Mutating a helical minibinder against a SMARCC protein

The target is a SMARCC C-terminal domain-containing protein from Zingiberales, or possibly just one domain of it.

Target sequence: MEHAKAIAASPSSSSPPREALANPEAESQISAILFDTWQQVQEAMQSMLKMTRGALFCVLLDMLVKTFNSNSEIEQSSAEIKEEIEKCKERVEVRSKALEEAKEHMQKTAIAVLQIFNGPEVI

Starting binder sequence: MKSKKELIEELLELLSESDIYQDKFLEAVKSNSEDIEKYAEKLQEVGEKMQERGDQIKEIAEQ

Predicted structure:
């Protein structure tokens, strides 16, 4: 019989982990929490992926800037386009960080749940 | 039928796979690479697999 030491890495709560495993209501709550955390990951992933069209547009703008950079009348437009490209990259980076944070939260939650299943001798 | 434990373990593997494609997607964006769409598609595929496991976990929890 495994005694879960569980969630020691994540929560500061000291509730007996074995009670969570032996109690169907508590086990259902743990599963619901895990479902909610991976939903956060899915939402963050979809938010980042919605930037894909914008990022592809920035690639096209960069190729245009390189093509027309030899013309002085285009030079001011090139600087404005370069600025918009950098703003796009920054927006993607912000959403990527949010996805990383959601994934880290889910990873910690999943590991804690698995520790409940495997007992105190599990990593 | 997979157990709840097996589903959680598969989610952890899918998280690791998503890290690979997230890093490649971000690098493709930073370097103005044509590979942006390719890695976005791979991330979406991983997300769909994660959705399937999450739905199965939810179904088990509702039983």
């Amino acid at each position: 019989m495994e005694h879960a030491k569980a969630i020691a890495a994540s929560p500061s709560s000291s509730s007996p982990p074995r009670e969570a495993l032996a109690n169907p209501e508590a086990e259902s709550q743990i599963s619901a929490i895990l479902f909610d955390t991976w939903q956060q990951v899915q939402e963050a992933m979809q938010s980042m992926l919605k930037m894909t069209r914008g990022a592809l547009f920035c690639v096209l703008l960069d190729m245009l800037v390189k093509t027309f950079n030899s013309n002085s009348e285009i030079e001011q437009s090139s600087a404005e386009i370069k600025e918009e490209i950098e703003k796009c990259k920054e927006r993607v980076e912000v959403r990527s960080k949010a996805l990383e944070e959601a994934k880290e939260h889910m990873q910690k939650t999943a590991i804690a749940v698995l520790q409940i299943f495997n007992g105190p001798e599990v990593i | 039928m997979k157990s709840k434990k097996e589903l959680i373990e598969e989610l952890l593997e899918l998280l690791s796979e998503s890290d690979i494609y997230q890093d490649k997607f971000l690098e493709a964006v930073k370097s103005n690479s044509e590979d942006i769409e390719k890695y976005a598609e791979k991330l979406q595929e991983v997300g769909e697999k994660m959705q399937e496991r999450g739905d199965q976990i939810k179904e088990i929890a509702e039983q």

Every structure and binding outcome described here comes from prediction rather than experiment.

Problem: What happens when L15K puts a lysine in the binder's first helix?

Solution: The mutation is strongly disfavored by the calculation. Binder L15 rests against target K103, M106 and Q107, and with lysine there the binder can no longer be placed reliably. The likely cost is trading hydrophobic packing for a positive charge beside the target's own K103. Leucine stays.

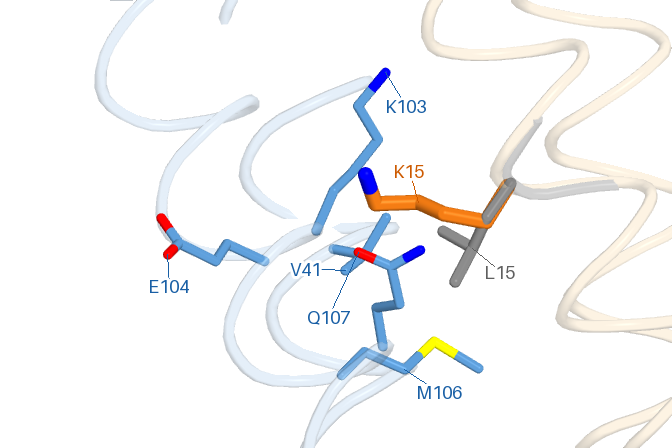
L15K, laid onto the earlier design's pose, with the old side chain in gray, the new one in orange and target residues including K103, M106 and Q107 in blue. Dashes in these pictures mark polar contacts in a single prediction; some don't hold up in repeat predictions, and the text doesn't count them.

Problem: How does the binder fare with Q22R, also in the first helix?

Solution: The predicted effect is negative. Binder Q22 hydrogen bonds to the backbone and side chain of target S96 and to K103, while leaning on L99. The arginine design has no trustworthy pose. Arginine is longer and cannot accept a hydrogen bond from lysine, so it probably fails to reproduce that network.

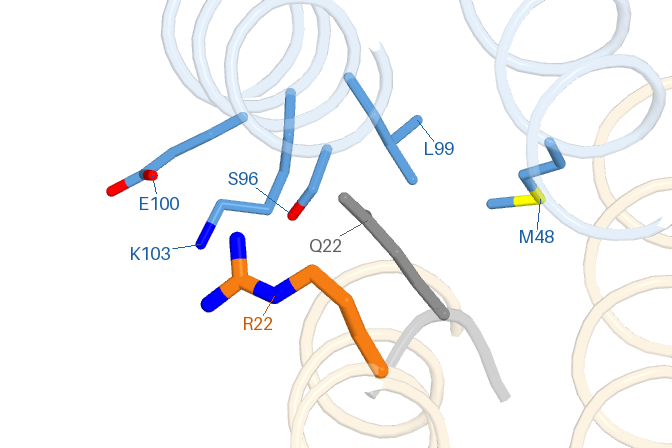
Q22R beside target S96, L99 and K103.

Problem: What does D55I do, replacing an acid in the second helix with a hydrophobic residue?

Solution: It is predicted to be neutral. Binder D55 only grazes target F35 and W38, and isoleucine just brushes W38. Elsewhere, binder Q44 and A61 gain contacts while K4 loses its salt bridge to target E27. Position 55 seems too peripheral to make use of the aromatic rings, and the starting design is retained.

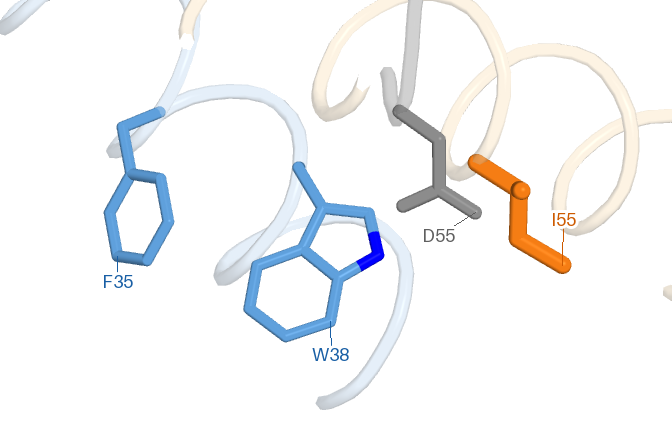
D55I near target F35 and W38.

Problem: Does moving the branch point of a side chain, as in L43I, matter?

Solution: The calculation finds little difference. Binder L43 touches target L49, whereas isoleucine meets M48, M51 and T52. Other second-helix residues gain packing, but binder L11 leaves target M106 and binder K4 loses its salt bridge. The gains and losses may cancel, and the mutation is not kept.

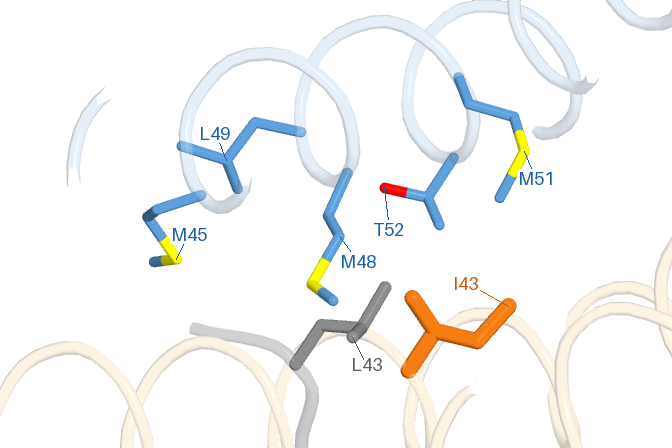
L43I among target M48, L49, M51 and T52.

Problem: What if Q22A trims the binder's glutamine to a methyl group?

Solution: This is expected to hurt. Alanine cannot make glutamine's hydrogen bonds to target S96 and K103, and it has less reach toward L99. No dependable binding geometry emerges. Since alanine adds neither bulk nor charge, the result suggests that glutamine's own interactions are valuable.

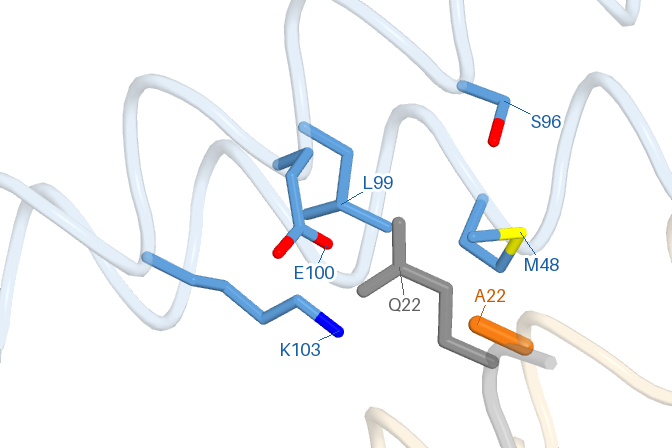
Q22A with target S96, L99 and K103.

Problem: How does the charge reversal K5E, near the binder's N-terminus, play out?

Solution: It is computed to be unfavorable. Binder K5 lies against target F117 and hydrogen bonds to N118. Glutamate has a shorter hydrocarbon stretch to offer the ring and no side-chain donor, which could account for the loss. The new pose is too uncertain to confirm that, and lysine stays.

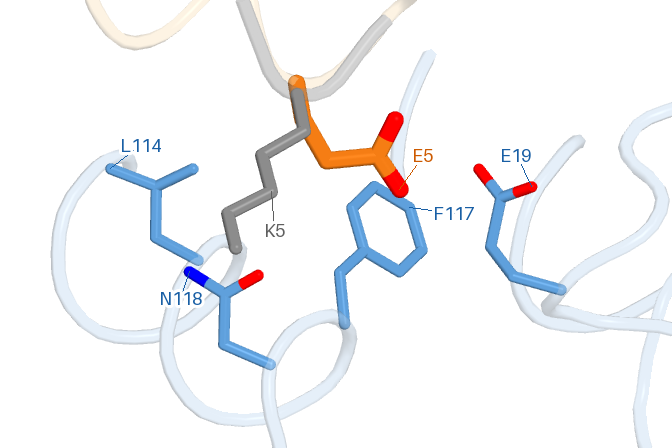
K5E near target L114, F117 and N118.

Problem: One residue earlier, what comes of exchanging lysine for leucine in K4L?

Solution: The calculation favors it. Binder K4 forms a salt bridge with target E27 and touches F117. Leucine gives up the salt bridge, keeps F117 and adds target L34. Binder Q44 also reaches target T52 and binder A61 gains a backbone hydrogen bond to target S31, although binder K5 loses its bond to N118. Nonpolar packing appears to be worth more here than the charge pair. K4L is carried forward in the best design so far.

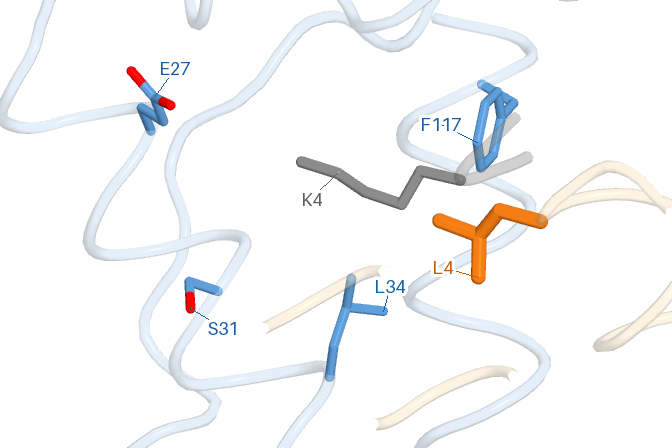
K4L among target E27, S31, L34 and F117.

Problem: With K4L in place, what does Q44E do in the second helix?

Solution: Essentially no change is predicted. Binder Q44 sits against target L49 and T52 and hydrogen bonds to T52. Glutamate preserves all of this and also touches M48. It has nearly the same shape and can still accept a hydrogen bond, which may explain the tie. Glutamine is retained.

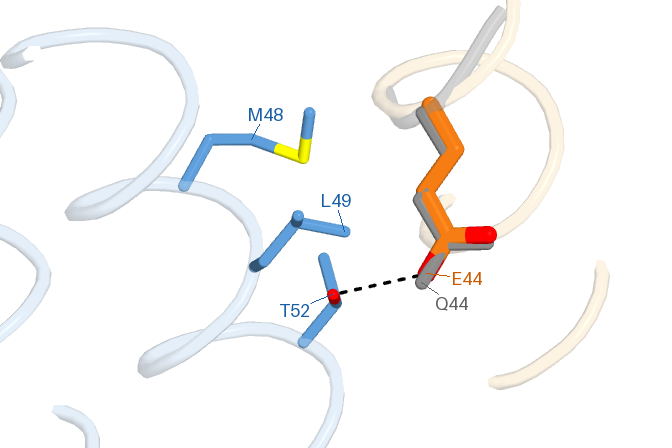
Q44E beside target M48, L49 and T52.

Problem: What about the opposite exchange, acid to amide, in E37Q?

Solution: The predicted effect is negligible. Either side chain at binder position 37 rests on target L56. That contact presumably uses the methylene groups they share, making the charge at the tip unimportant. The mutation is not adopted.

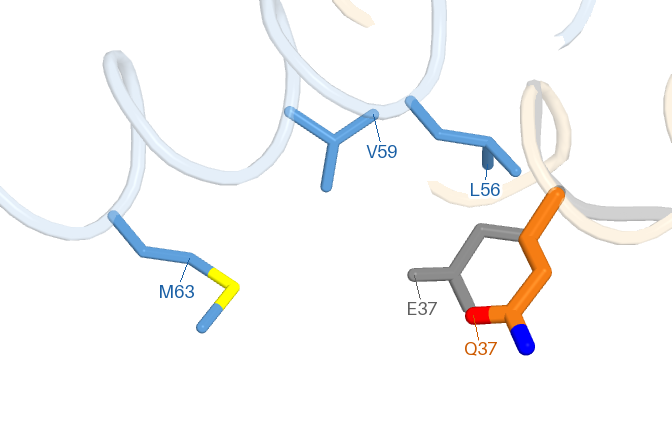
E37Q with target L56, V59 and M63.

Problem: How does the first helix respond to the more hydrophobic side chain of E9I?

Solution: The mutation is computed to be neutral. Binder E9 already contacts target L114, and isoleucine does the same without finding another partner. Extra hydrophobicity seems to earn nothing at this spot, so E9 remains.

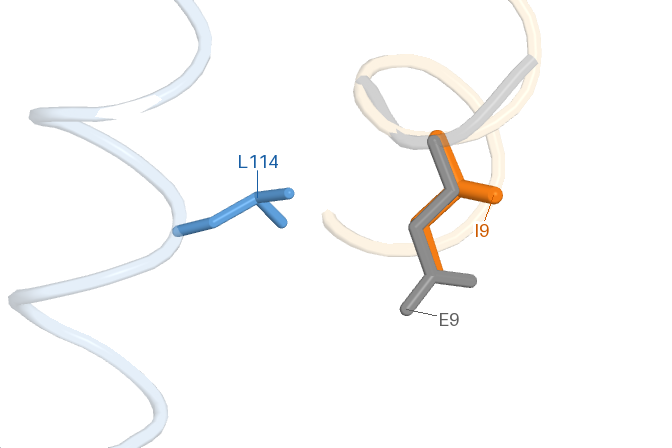
E9I next to target L114.

Problem: What happens when L43M gives the binder a longer, unbranched side chain?

Solution: It is predicted to be deleterious. In the best design so far, binder L43 contacts target M48 and T52, but methionine keeps only M48. Binder Q44 also lets go of T52, and binder L11 of target M106. New hydrogen bonds from binder K5 and S18 apparently do not compensate. Given that isoleucine was tolerated earlier, this position may prefer a compact, branched residue.

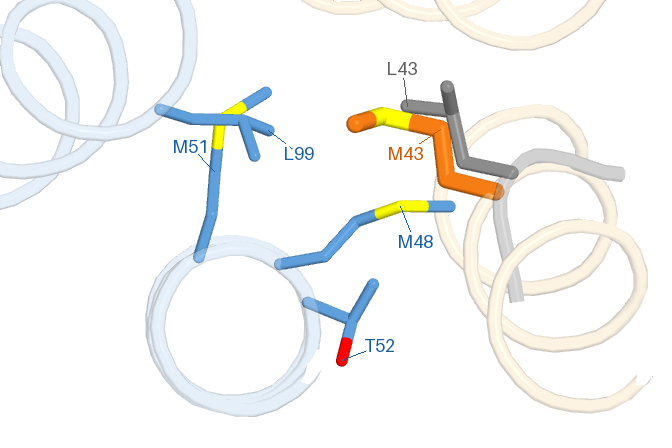
L43M among target M48, M51, T52 and L99.

Problem: Does shortening a polar side chain with Q44T make a difference?

Solution: It is expected neither to help nor to hurt. Threonine gives up binder Q44's packing against target L49 and T52 and its hydrogen bond to T52, and only skims M45, M48 and T52. Binder F25 also loses target V92. Glutamine's contacts therefore look dispensable, though the best design so far is unchanged.

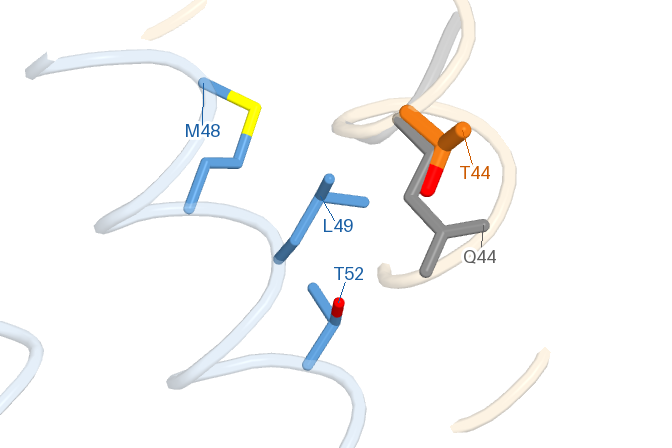
Q44T beside target M48, L49 and T52.

Problem: What does an aromatic ring do at binder position 4, in L4F?

Solution: The calculation disfavors it. Phenylalanine keeps leucine's contacts with target L34 and F117 and adds V113, so the contacts alone do not explain the result. The rigid ring may simply fit less comfortably, and leucine stays.

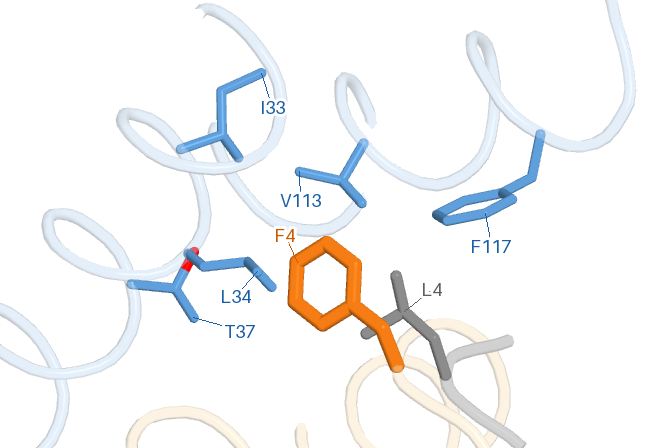
L4F near target L34, V113 and F117.

Problem: What follows from E34P, which puts proline near the start of the binder's second helix?

Solution: The predicted effect is large and positive. Binder E34 has no consistent contact with the target, and proline only brushes target L56 and V59, but the whole binder shifts. Binder L4 moves from target L34 to E27, binder I8 picks up L34, and binder Q22 gains target M48. Meanwhile, binder L11 and F25 leave target V41 and M51, respectively.

Proline restricts the backbone and often suits the first turn of a helix. It plausibly acts here by shaping the binder and how it sits, since it offers so little direct contact. The design with K4L and E34P becomes the best design so far.

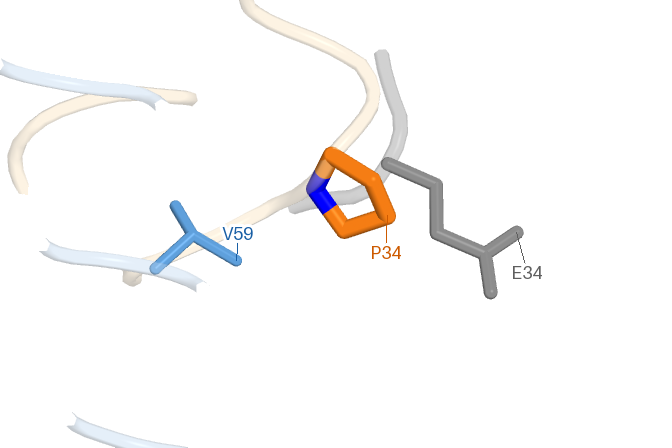
E34P near target V59, with the old binder laid onto the new pose.

Problem: How does this design take I60N, close to the binder's C-terminus?

Solution: The mutation is computed to be unfavorable. Binder I60 nestles against target E27 and S31, while asparagine makes only glancing contact with S28 and S31. Binder G47 gains a backbone hydrogen bond to target Q42, but binder L11, L43 and Q44 all lose packing. Isoleucine's nonpolar bulk seems to help seat this end of the helix, even against polar residues, and it is kept.

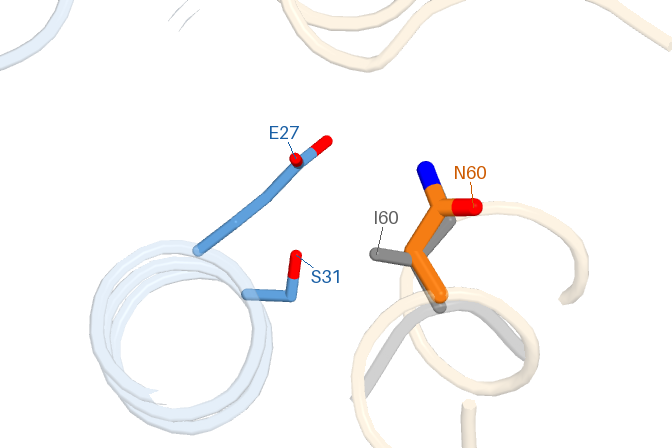
I60N beside target E27 and S31.

Problem: What is the effect of Q22Y, which offers both a ring and a hydroxyl group?

Solution: It is expected to hurt badly. Binder Q22 now fits against target M48 and L99 while hydrogen bonding to S96 and K103. With tyrosine, the prediction finds no convincing placement for the binder. The ring is probably too bulky for the site and would hold its hydroxyl beyond where the amide sits.

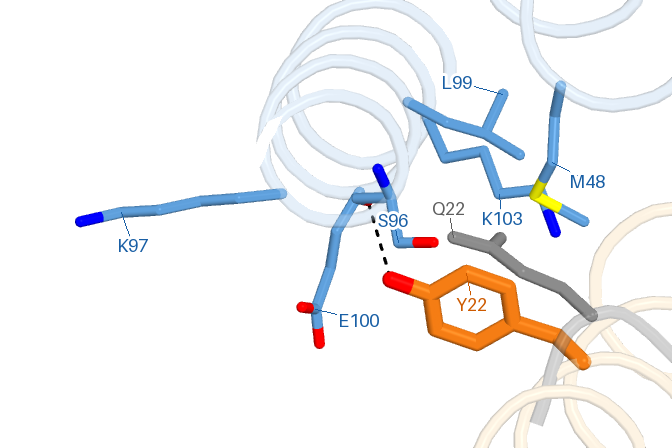
Q22Y among target M48, S96, L99 and K103.

Problem: What happens when L4A reduces the binder's leucine to alanine?

Solution: The predicted effect is strongly negative. Leucine contacts target E27 and F117, whereas alanine contacts L34 and F117 in a shifted pose. Binder I8 loses target L34, and binder Q22 and F25 lose target M48. Binder L11 returns to target V41, and F25 moves to M51 and T52. Much of this reverses the rearrangement seen with E34P, suggesting that leucine's size helps hold that pose. L4 is retained.

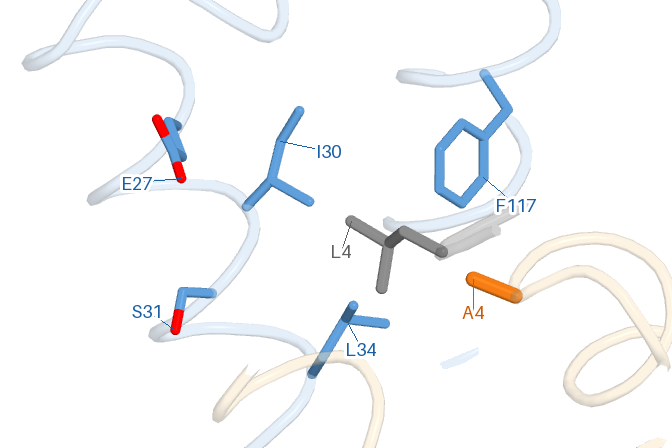
L4A with target E27, L34 and F117.

Problem: How does the binder fare with the indole ring of Q22W?

Solution: This design is heavily disfavored by the calculation. It removes the glutamine that bonds to target S96 and K103 and lies against M48 and L99, and its position on the target becomes uncertain. Tryptophan can donate a hydrogen bond but lacks the amide's accepting oxygen, and it is likely too large as well. Glutamine stays.

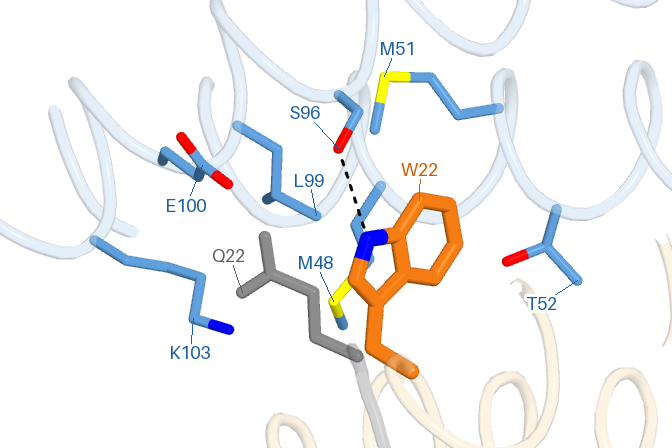
Q22W among target M48, S96, L99 and K103.

The best design overall carries K4L and E34P. It is computed to be far more favorable than the start, and its interface is predicted with confidence.

Final binder sequence: MKSLKELIEELLELLSESDIYQDKFLEAVKSNSPDIEKYAEKLQEVGEKMQERGDQIKEIAEQ

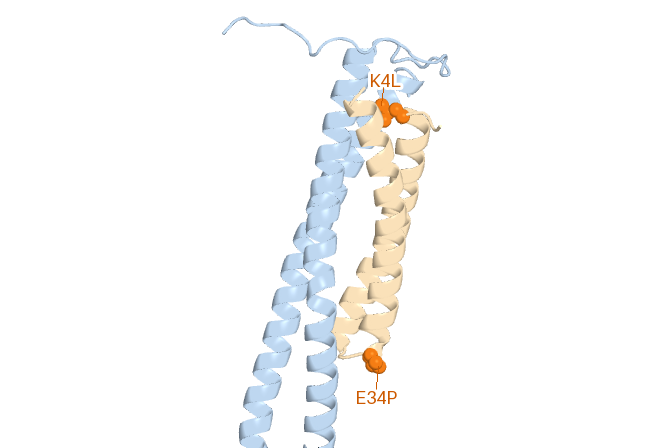
The final complex, with the target in pale blue, the binder in pale orange and the side chains changed by K4L and E34P as orange spheres.

The predictions favor a binder whose first helix lays L4, I8, L11, L12 and L15 along the target surface running from K103 to F117. Position 4 does best with a medium-sized aliphatic side chain, leucine being preferred to lysine, phenylalanine and alanine. Further along, the favored residue at binder position 22 is glutamine, whose amide can both donate and accept hydrogen bonds with target S96 and K103. Arginine and alanine are disfavored there, and tyrosine and tryptophan strongly so.

On the binder's second helix, the predictions favor proline at position 34, a branched hydrophobic residue at 43 facing the target helix around L49, and isoleucine at 60 against target E27 and S31. Binder positions 9, 37, 44 and 55 tolerate the mutations tried without gaining from them. Beyond positions 4 and 22, the changes to avoid are lysine at 15, glutamate at 5, methionine at 43 and asparagine at 60, each of which is predicted to weaken binding.